A nanobody against a Bacteroidales lipocalin-like protein

The target was a lipocalin-like domain-containing protein from Bacteroidales, or possibly one domain of it: MQYNGTIQYKVLSGGGLDGNGEPIISTVSWSEPIRCLYKTVKHSNTIYQQGKFTDKSYEILIESRDFQADTVKLTNDRTQFLGEFEVQDIEFVNRSGRVKITV

The starting nanobody, numbered sequentially rather than by an antibody scheme, was: EVQLVESGGGLVQAGGSLGLSCSASGLNRAILVRGWYRQAPGKQREFVARIKLGGGTDYADTVKGRFTISRDNAKNTVYLQMNSLKPEDTAVYYCSSRLGRNLEYWGQGTLVTVSS

Here is the predicted structure of the unmutated complex.
Amino acid sequence: MQYNGTIQYKVLSGGGLDGNGEPIISTVSWSEPIRCLYKTVKHSNTIYQQGKFTDKSYEILIESRDFQADTVKLTNDRTQFLGEFEVQDIEFVNRSGRVKITV
Amino acid sequence: EVQLVESGGGLVQAGGSLGLSCSASGLNRAILVRGWYRQAPGKQREFVARIKLGGGTDYADTVKGRFTISRDNAKNTVYLQMNSLKPEDTAVYYCSSRLGRNLEYWGQGTLVTVSS
Repeated sequence: MQYNGTIQYKVLSGGGLDGNGEPIISTVSWSEPIRCLYKTVKHSNTIYQQGKFTDKSYEILIESRDFQADTVKLTNDRTQFLGEFEVQDIEFVNRSGRVKITV
Repeated sequence: EVQLVESGGGLVQAGGSLGLSCSASGLNRAILVRGWYRQAPGKQREFVARIKLGGGTDYADTVKGRFTISRDNAKNTVYLQMNSLKPEDTAVYYCSSRLGRNLEYWGQGTLVTVSS
């Protein structure tokens, strides 16, 4: 697969209660980068102007069947941060062992 | 076709425990949110618990501290462990799975009866 970016998924650690019933502080970390091939998806209601991205969405292909996360951040191959997104769909791509993530 | 099958329902005495499971089959995509709802006779269906793909959980106030939702992603199965059961927990319990933005599936339900 020809890559043009990376994703990192959000990892939650901590939370809950300790042995004394005191809250354990929840922490957020990010996975190691996963190489991906992404493309922009057109929204029916998207008004696209220079410097204004309000309803932008992406389809993101990765070579992993084990992707199991609900939040990702996407960076292109020029190291530009494209955004942090809630995962909307994770489809299994039958021919390649790939997963298509829609954000 | 996507199918959700609940199991584990039955009759249990108040104060007892019961575990429910819900297996999913026919999937062409990951399940984003898995949940349990219940409907007592003459009442509206109400939320019990949910678990998001990233691991976050939510519970109805009436079950917090007594019920635990968990999952086994390799088996496409979600579980509801019910402890300290009360007669008011008597209901048909339904599992749900959201697979996409507007794509949600429901099981047929399993009856839980809690006797005093």

Every structure and change in binding described here was predicted by computation, and none was measured.

We begin in the nanobody's CDR2 with L53→Y. The leucine rested against Q68 and A69, in a loop of the target. Predicted affinity fell sharply. The mutant could not be placed on the target with confidence, so its contacts were unknown, but the ring may have been too bulky there.

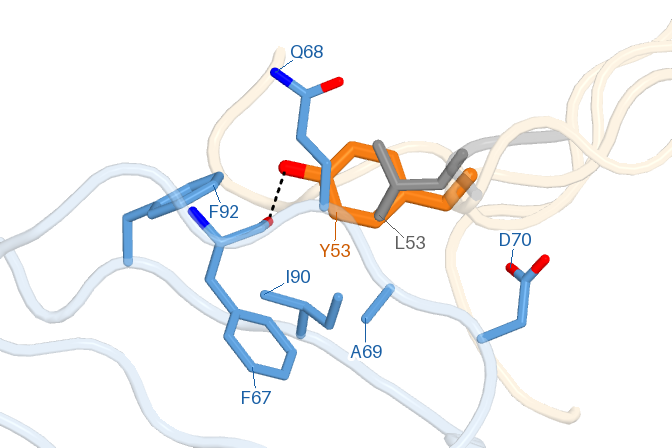
L53→Y near the target's Q68, A69 and D70, with the old side chain in gray, the new one in orange and target residues in blue. Only one of the repeated predictions is pictured each time, with dashes for its possible hydrogen bonds; only those that persist from model to model count as bonds in the text.

Next door came G54→S. This glycine made a backbone hydrogen bond to the target's D70. The mutant underperformed the starting design in silico, and no reliable complex emerged. Glycine allows backbone shapes that other residues resist, and the loop perhaps needed one of them.

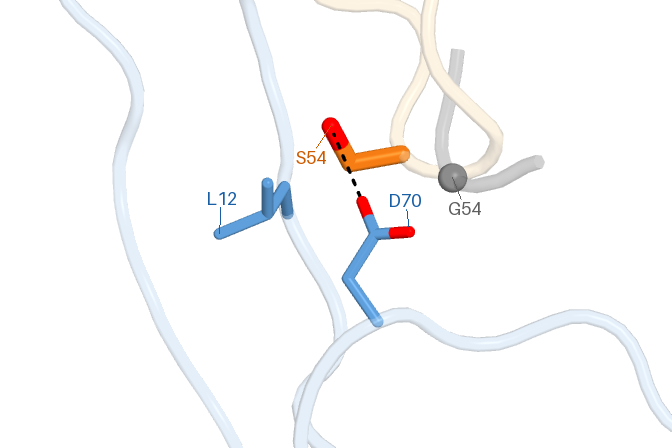
G54→S beside the target's L12 and D70.

Further along CDR2, G56→V replaced a glycine that had no lasting contact with the target. Predicted affinity rose, and this became the best design so far. The valine only grazed the target's L12. That small hydrophobic contact may have helped, as might a stiffer loop.

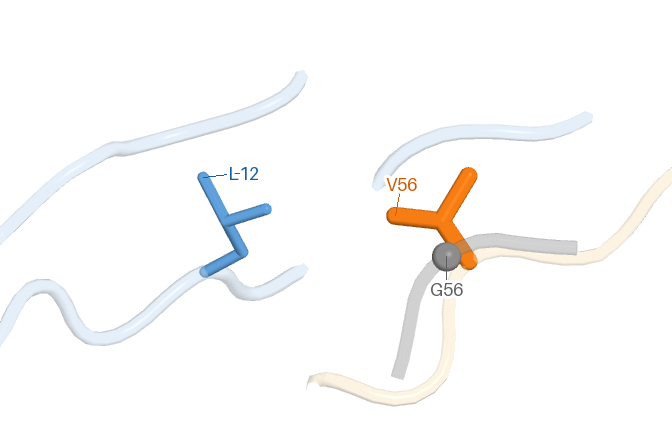
G56→V with the target's L12.

With V56 in place, L53→Y was tried again, the leucine still lying against the target's Q68 and A69. The mutant underperformed the best design so far by a wide margin in silico. Its position on the target was uncertain, and valine at 56 had apparently done nothing to accommodate the ring.

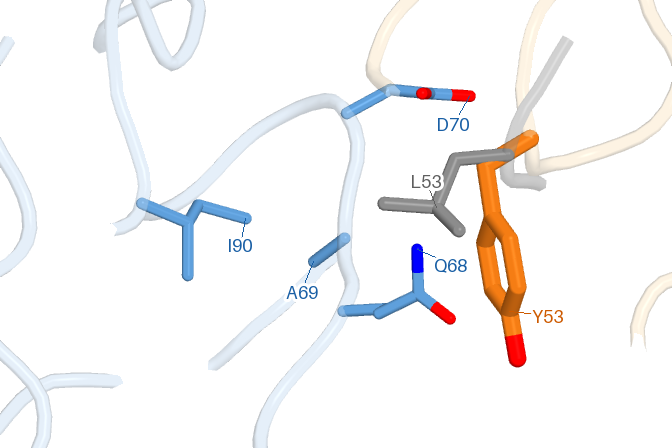
L53→Y near the target's Q68, A69, D70 and I90.

L53→W exchanged that same leucine, with its contacts to the target's Q68 and A69, for the largest side chain of all. Predicted affinity dropped steeply. There was no trustworthy complex to inspect, though a poor fit for a broad, rigid ring would account for both this and the tyrosine.

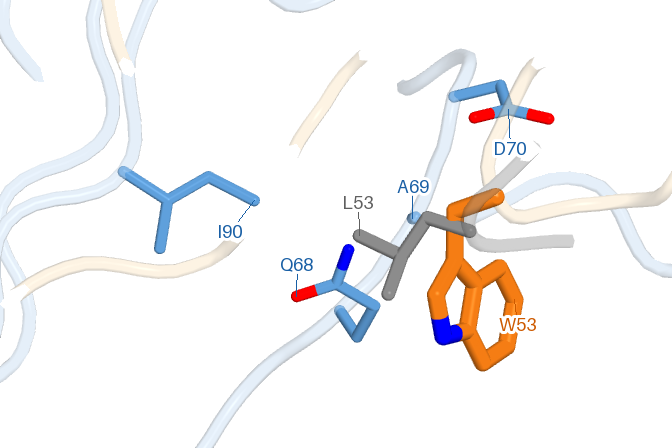
L53→W alongside the target's Q68, A69, D70 and I90.

Now to CDR3 and L99→R, where the leucine just brushed the target's D89. The result was a large fall in predicted affinity, with no dependable binding arrangement. You might have expected arginine to pair with the aspartate, but a nearby opposite charge does not guarantee a salt bridge. The leucine may instead have helped support the nanobody's own loops.

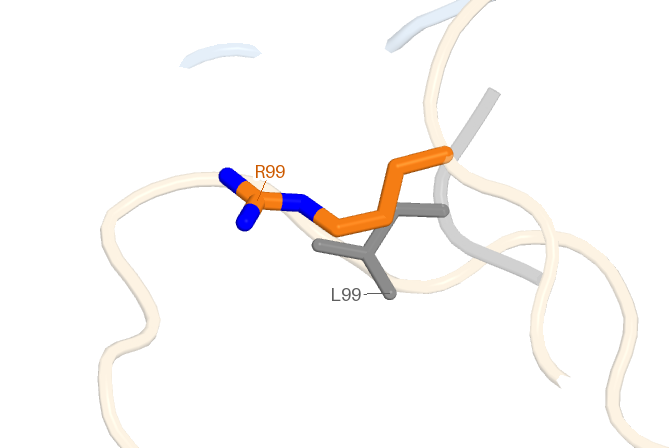
L99→R, with no target residue near enough to be drawn.

In CDR1, N28→D changed an asparagine whose backbone was hydrogen-bonded to the backbone of the target's F92. This mutant outperformed the best design so far in silico and took its place, carrying V56 with it. The aspartate made the same bond, so that contact did not explain the gain. An effect on the shape of CDR1 was one possibility.

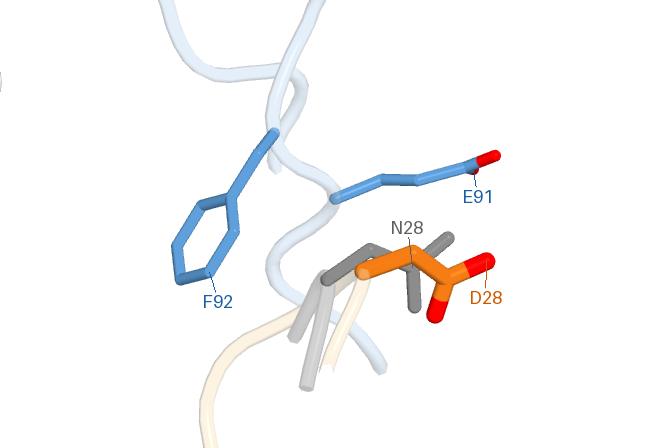
N28→D next to the target's E91 and F92.

On this background came L53→Y once more. The leucine now leaned on the target's Q68 and made a backbone hydrogen bond to its D70. Predicted affinity fell. This time the contacts could be read: the tyrosine kept both, reached the target's I90 and hydrogen-bonded to the backbone of its F67. Meanwhile, the nanobody's D28 came close to the target's E91, another negative charge. Fitting the ring may have shifted the interface at a cost that the extra contacts did not repay.

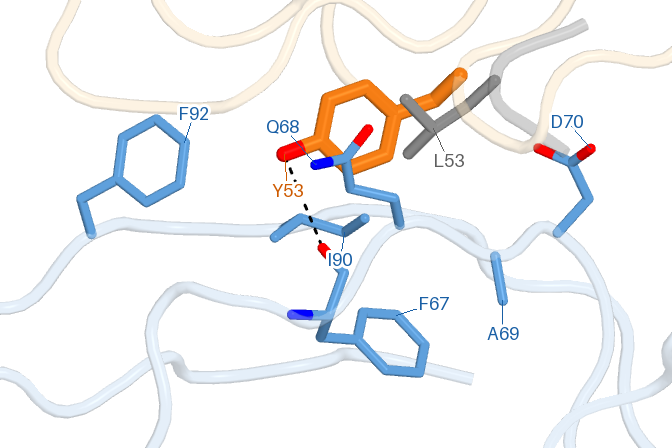
L53→Y among the target's F67, Q68, D70 and I90.

Then came R29→K in CDR1. The arginine formed salt bridges with the target's D89 and E91 and lay against E91. In silico, the mutant underperformed badly, and its placement was unreliable. Lysine kept the positive charge, so charge alone seemed insufficient. Arginine's longer reach and broad guanidinium group were probably better suited to spanning two carboxylates.

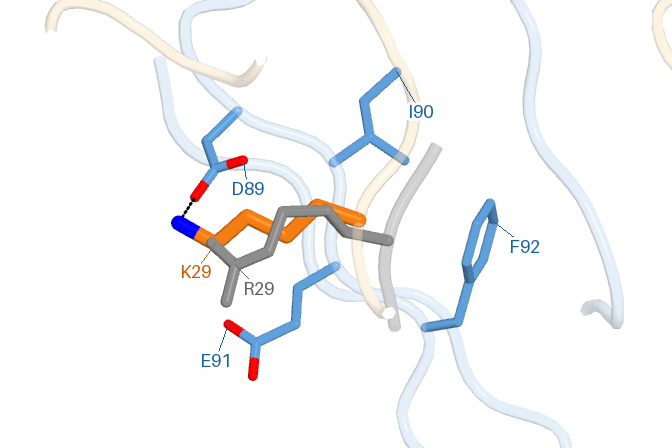
R29→K beside the target's D89 and E91.

Its neighbor was the site of A30→V. The alanine made a backbone-to-backbone hydrogen bond with the target's I90 and nestled against I90 and F92. Predicted affinity was essentially unchanged, and alanine stayed. Valine preserved all those contacts. In CDR2, L53 gained contact with the target's A69 but lost its hydrogen bond to D70, and the nanobody's K52 also lost touch with D70. There appeared to be room for valine, but no net benefit.

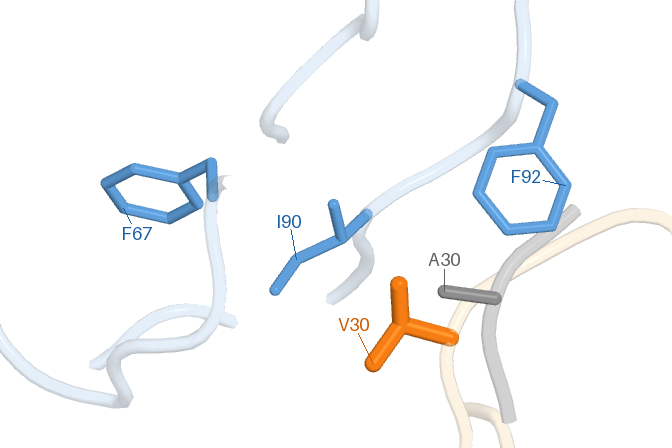
A30→V with the target's F67, I90 and F92.

Back in CDR2, L53→F replaced the leucine that touched the target's Q68 and bonded through its backbone to D70. Predicted affinity fell a long way, and the mutant had no well-defined place on the target. Since phenylalanine lacks tyrosine's hydroxyl, the ring itself looked like the difficulty shared by the aromatic replacements.

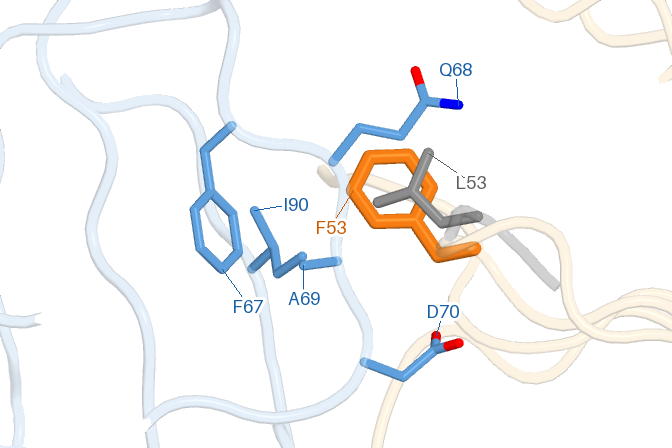
L53→F near the target's Q68, A69 and D70.

R29→L put a hydrophobic side chain where the nanobody's arginine had bridged the target's D89 and E91. This mutant heavily underperformed the best design so far in silico. No convincing complex was found. Leucine cannot form salt bridges and would presumably have left both acids without a partner.

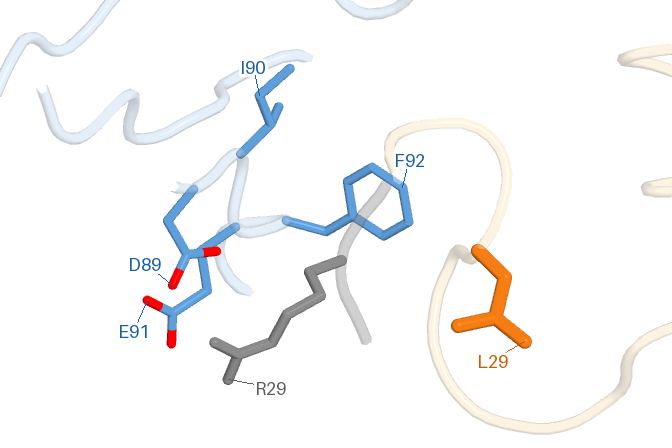
R29→L laid onto the earlier design's pose, near the target's D89 and E91.

G54→H returned to the CDR2 glycine whose backbone bonded to the target's D70. Predicted affinity declined steeply. Yet the histidine kept that bond, added one to the backbone of the target's K10, and pressed against its V11, L12 and D70, while the nanobody's L53 picked up the target's A69. The contacts did not account for the loss. Taken with the serine, it suggested that a side chain here strained the loop.

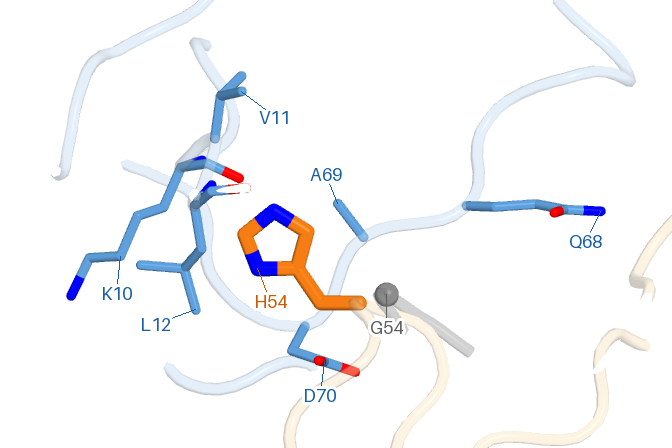
G54→H among the target's K10, V11, L12 and D70.

With R29→W, the nanobody's arginine and its salt bridges to the target's D89 and E91 gave way to a large aromatic group. There was a large drop in predicted affinity, and the binding mode was unresolved. Tryptophan offered surface but no charge. All three replacements fitted the idea that this site needed arginine's charge and shape together.

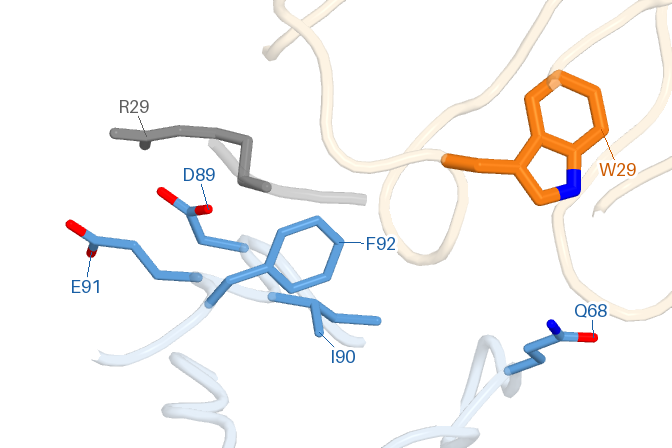
R29→W laid onto the earlier design's pose, with the target's Q68, D89 and E91.

Also in CDR1, L32→H altered a leucine that sat against the target's Q88 and I90. The mutant underperformed severely in silico and could not be positioned reliably. A flat, polar ring was probably a poor substitute for leucine beside the hydrocarbon side chain of the target's I90.

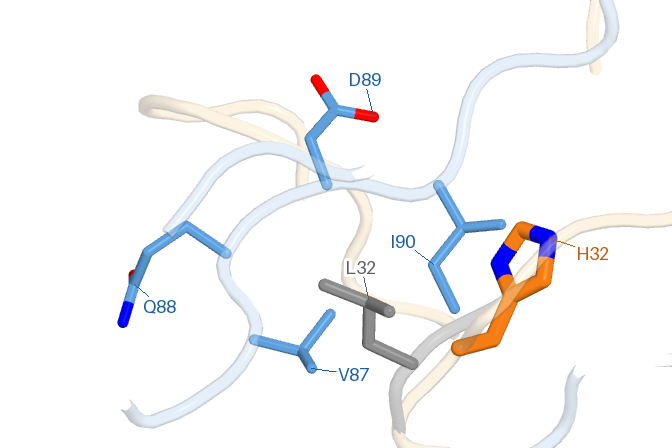
L32→H laid onto the earlier design's pose, beside the target's Q88 and I90.

At the far end of CDR2, D58→Y replaced an aspartate with no consistent target contact. Predicted affinity went up, and Y58 joined D28 and V56 in the best design so far. The tyrosine made no consistent contact either, so the cause was unclear. Removing a negative charge may have suited the acidic target surface, or the ring may have steadied the nanobody itself.

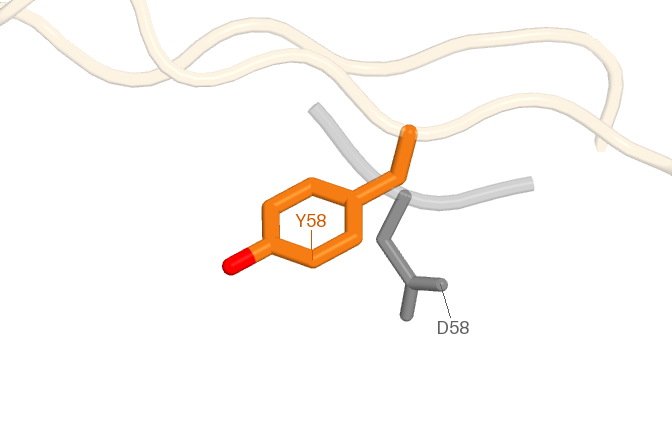
D58→Y, with no target residue close enough to appear.

L27→W enlarged a CDR1 leucine that only skimmed the target's F92. In silico, this mutant underperformed the best design so far by a great deal, and no credible complex was obtained. So slight a contact hardly explained the loss. The leucine may have helped shape CDR1 in a way that tryptophan could not.

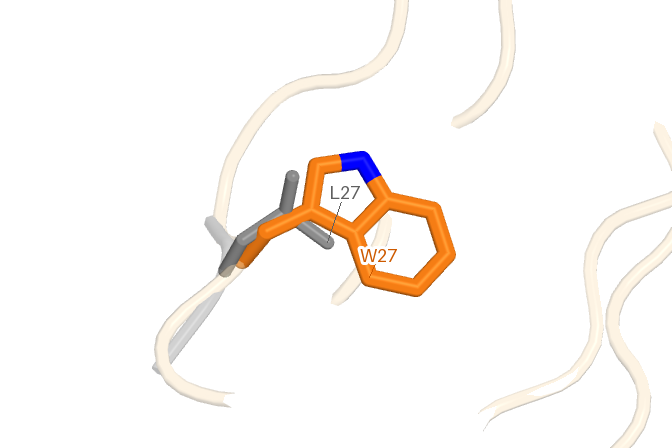
L27→W laid onto the earlier design's pose, with no target residue near enough to be shown.

D28→E lengthened the CDR1 aspartate, whose backbone paired with that of the target's F92, by one methylene. Predicted affinity fell sharply. Both the backbone bond and the charge were retained, so neither explained the difference. Since asparagine and aspartate had each done better than the residue that shares only aspartate's charge would suggest, side-chain length may have mattered here, perhaps for the local shape of the loop.

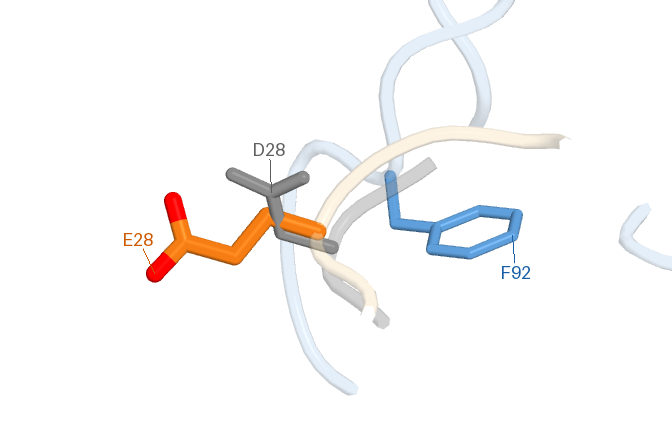
D28→E next to the target's F92.

L53→T put a smaller, polar residue in place of the CDR2 leucine that lay against the target's Q68 and made a backbone bond to its D70. The mutant underperformed in silico. Threonine kept the bond, but touched the target's A69 instead of Q68. It may have been too short to fill a space for which the aromatic rings seemed too bulky.

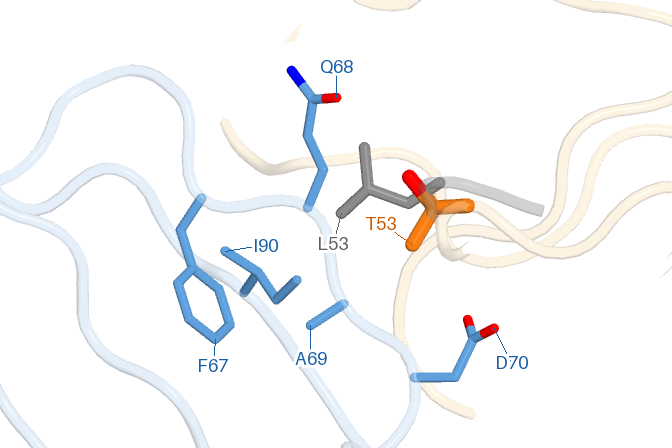
L53→T near the target's Q68, A69 and D70.

The best design overall therefore carried N28→D, G56→V and D58→Y. It far outperformed the starting nanobody in silico, although its interface was predicted with only moderate confidence. Its sequence was: EVQLVESGGGLVQAGGSLGLSCSASGLDRAILVRGWYRQAPGKQREFVARIKLGGVTYYADTVKGRFTISRDNAKNTVYLQMNSLKPEDTAVYYCSSRLGRNLEYWGQGTLVTVSS

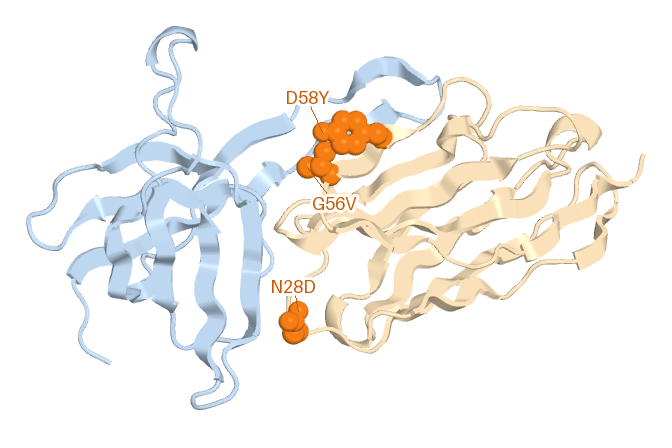
The whole final complex, with the target in pale blue, the nanobody in pale orange and the side chains that differ from the start as orange spheres.

So what did this target want from a binder? The predictions favored a CDR1 laid along the target's strand from Q88 to F92, with backbone hydrogen bonds from nanobody positions 28 and 30. They favored aspartate at 28, arginine at 29 to bridge the target's D89 and E91, a small hydrophobic residue at 30 against its I90 and F92, and leucine at 32 against its Q88 and I90.

In CDR2, they favored leucine at 53 against the target's Q68 and glycine at 54, both bonding through their backbones to the target's D70. The nanobody's K52 also touched that aspartate, while its framework residues K64 and N73 met the target's L17 and Q68 respectively, though none of these three was varied. Valine at 56 and tyrosine at 58 improved predicted affinity with little or no direct contact.

The predictions argued against aromatic rings or threonine at 53, serine or histidine at 54, glutamate at 28, and lysine, leucine or tryptophan at 29. They also disfavored trading the leucines at 27, 32 and 99 for tryptophan, histidine and arginine respectively. Above all, they favored preserving the side chains that gripped the target and making changes around them, since additional contacts alone did not ensure a higher predicted affinity.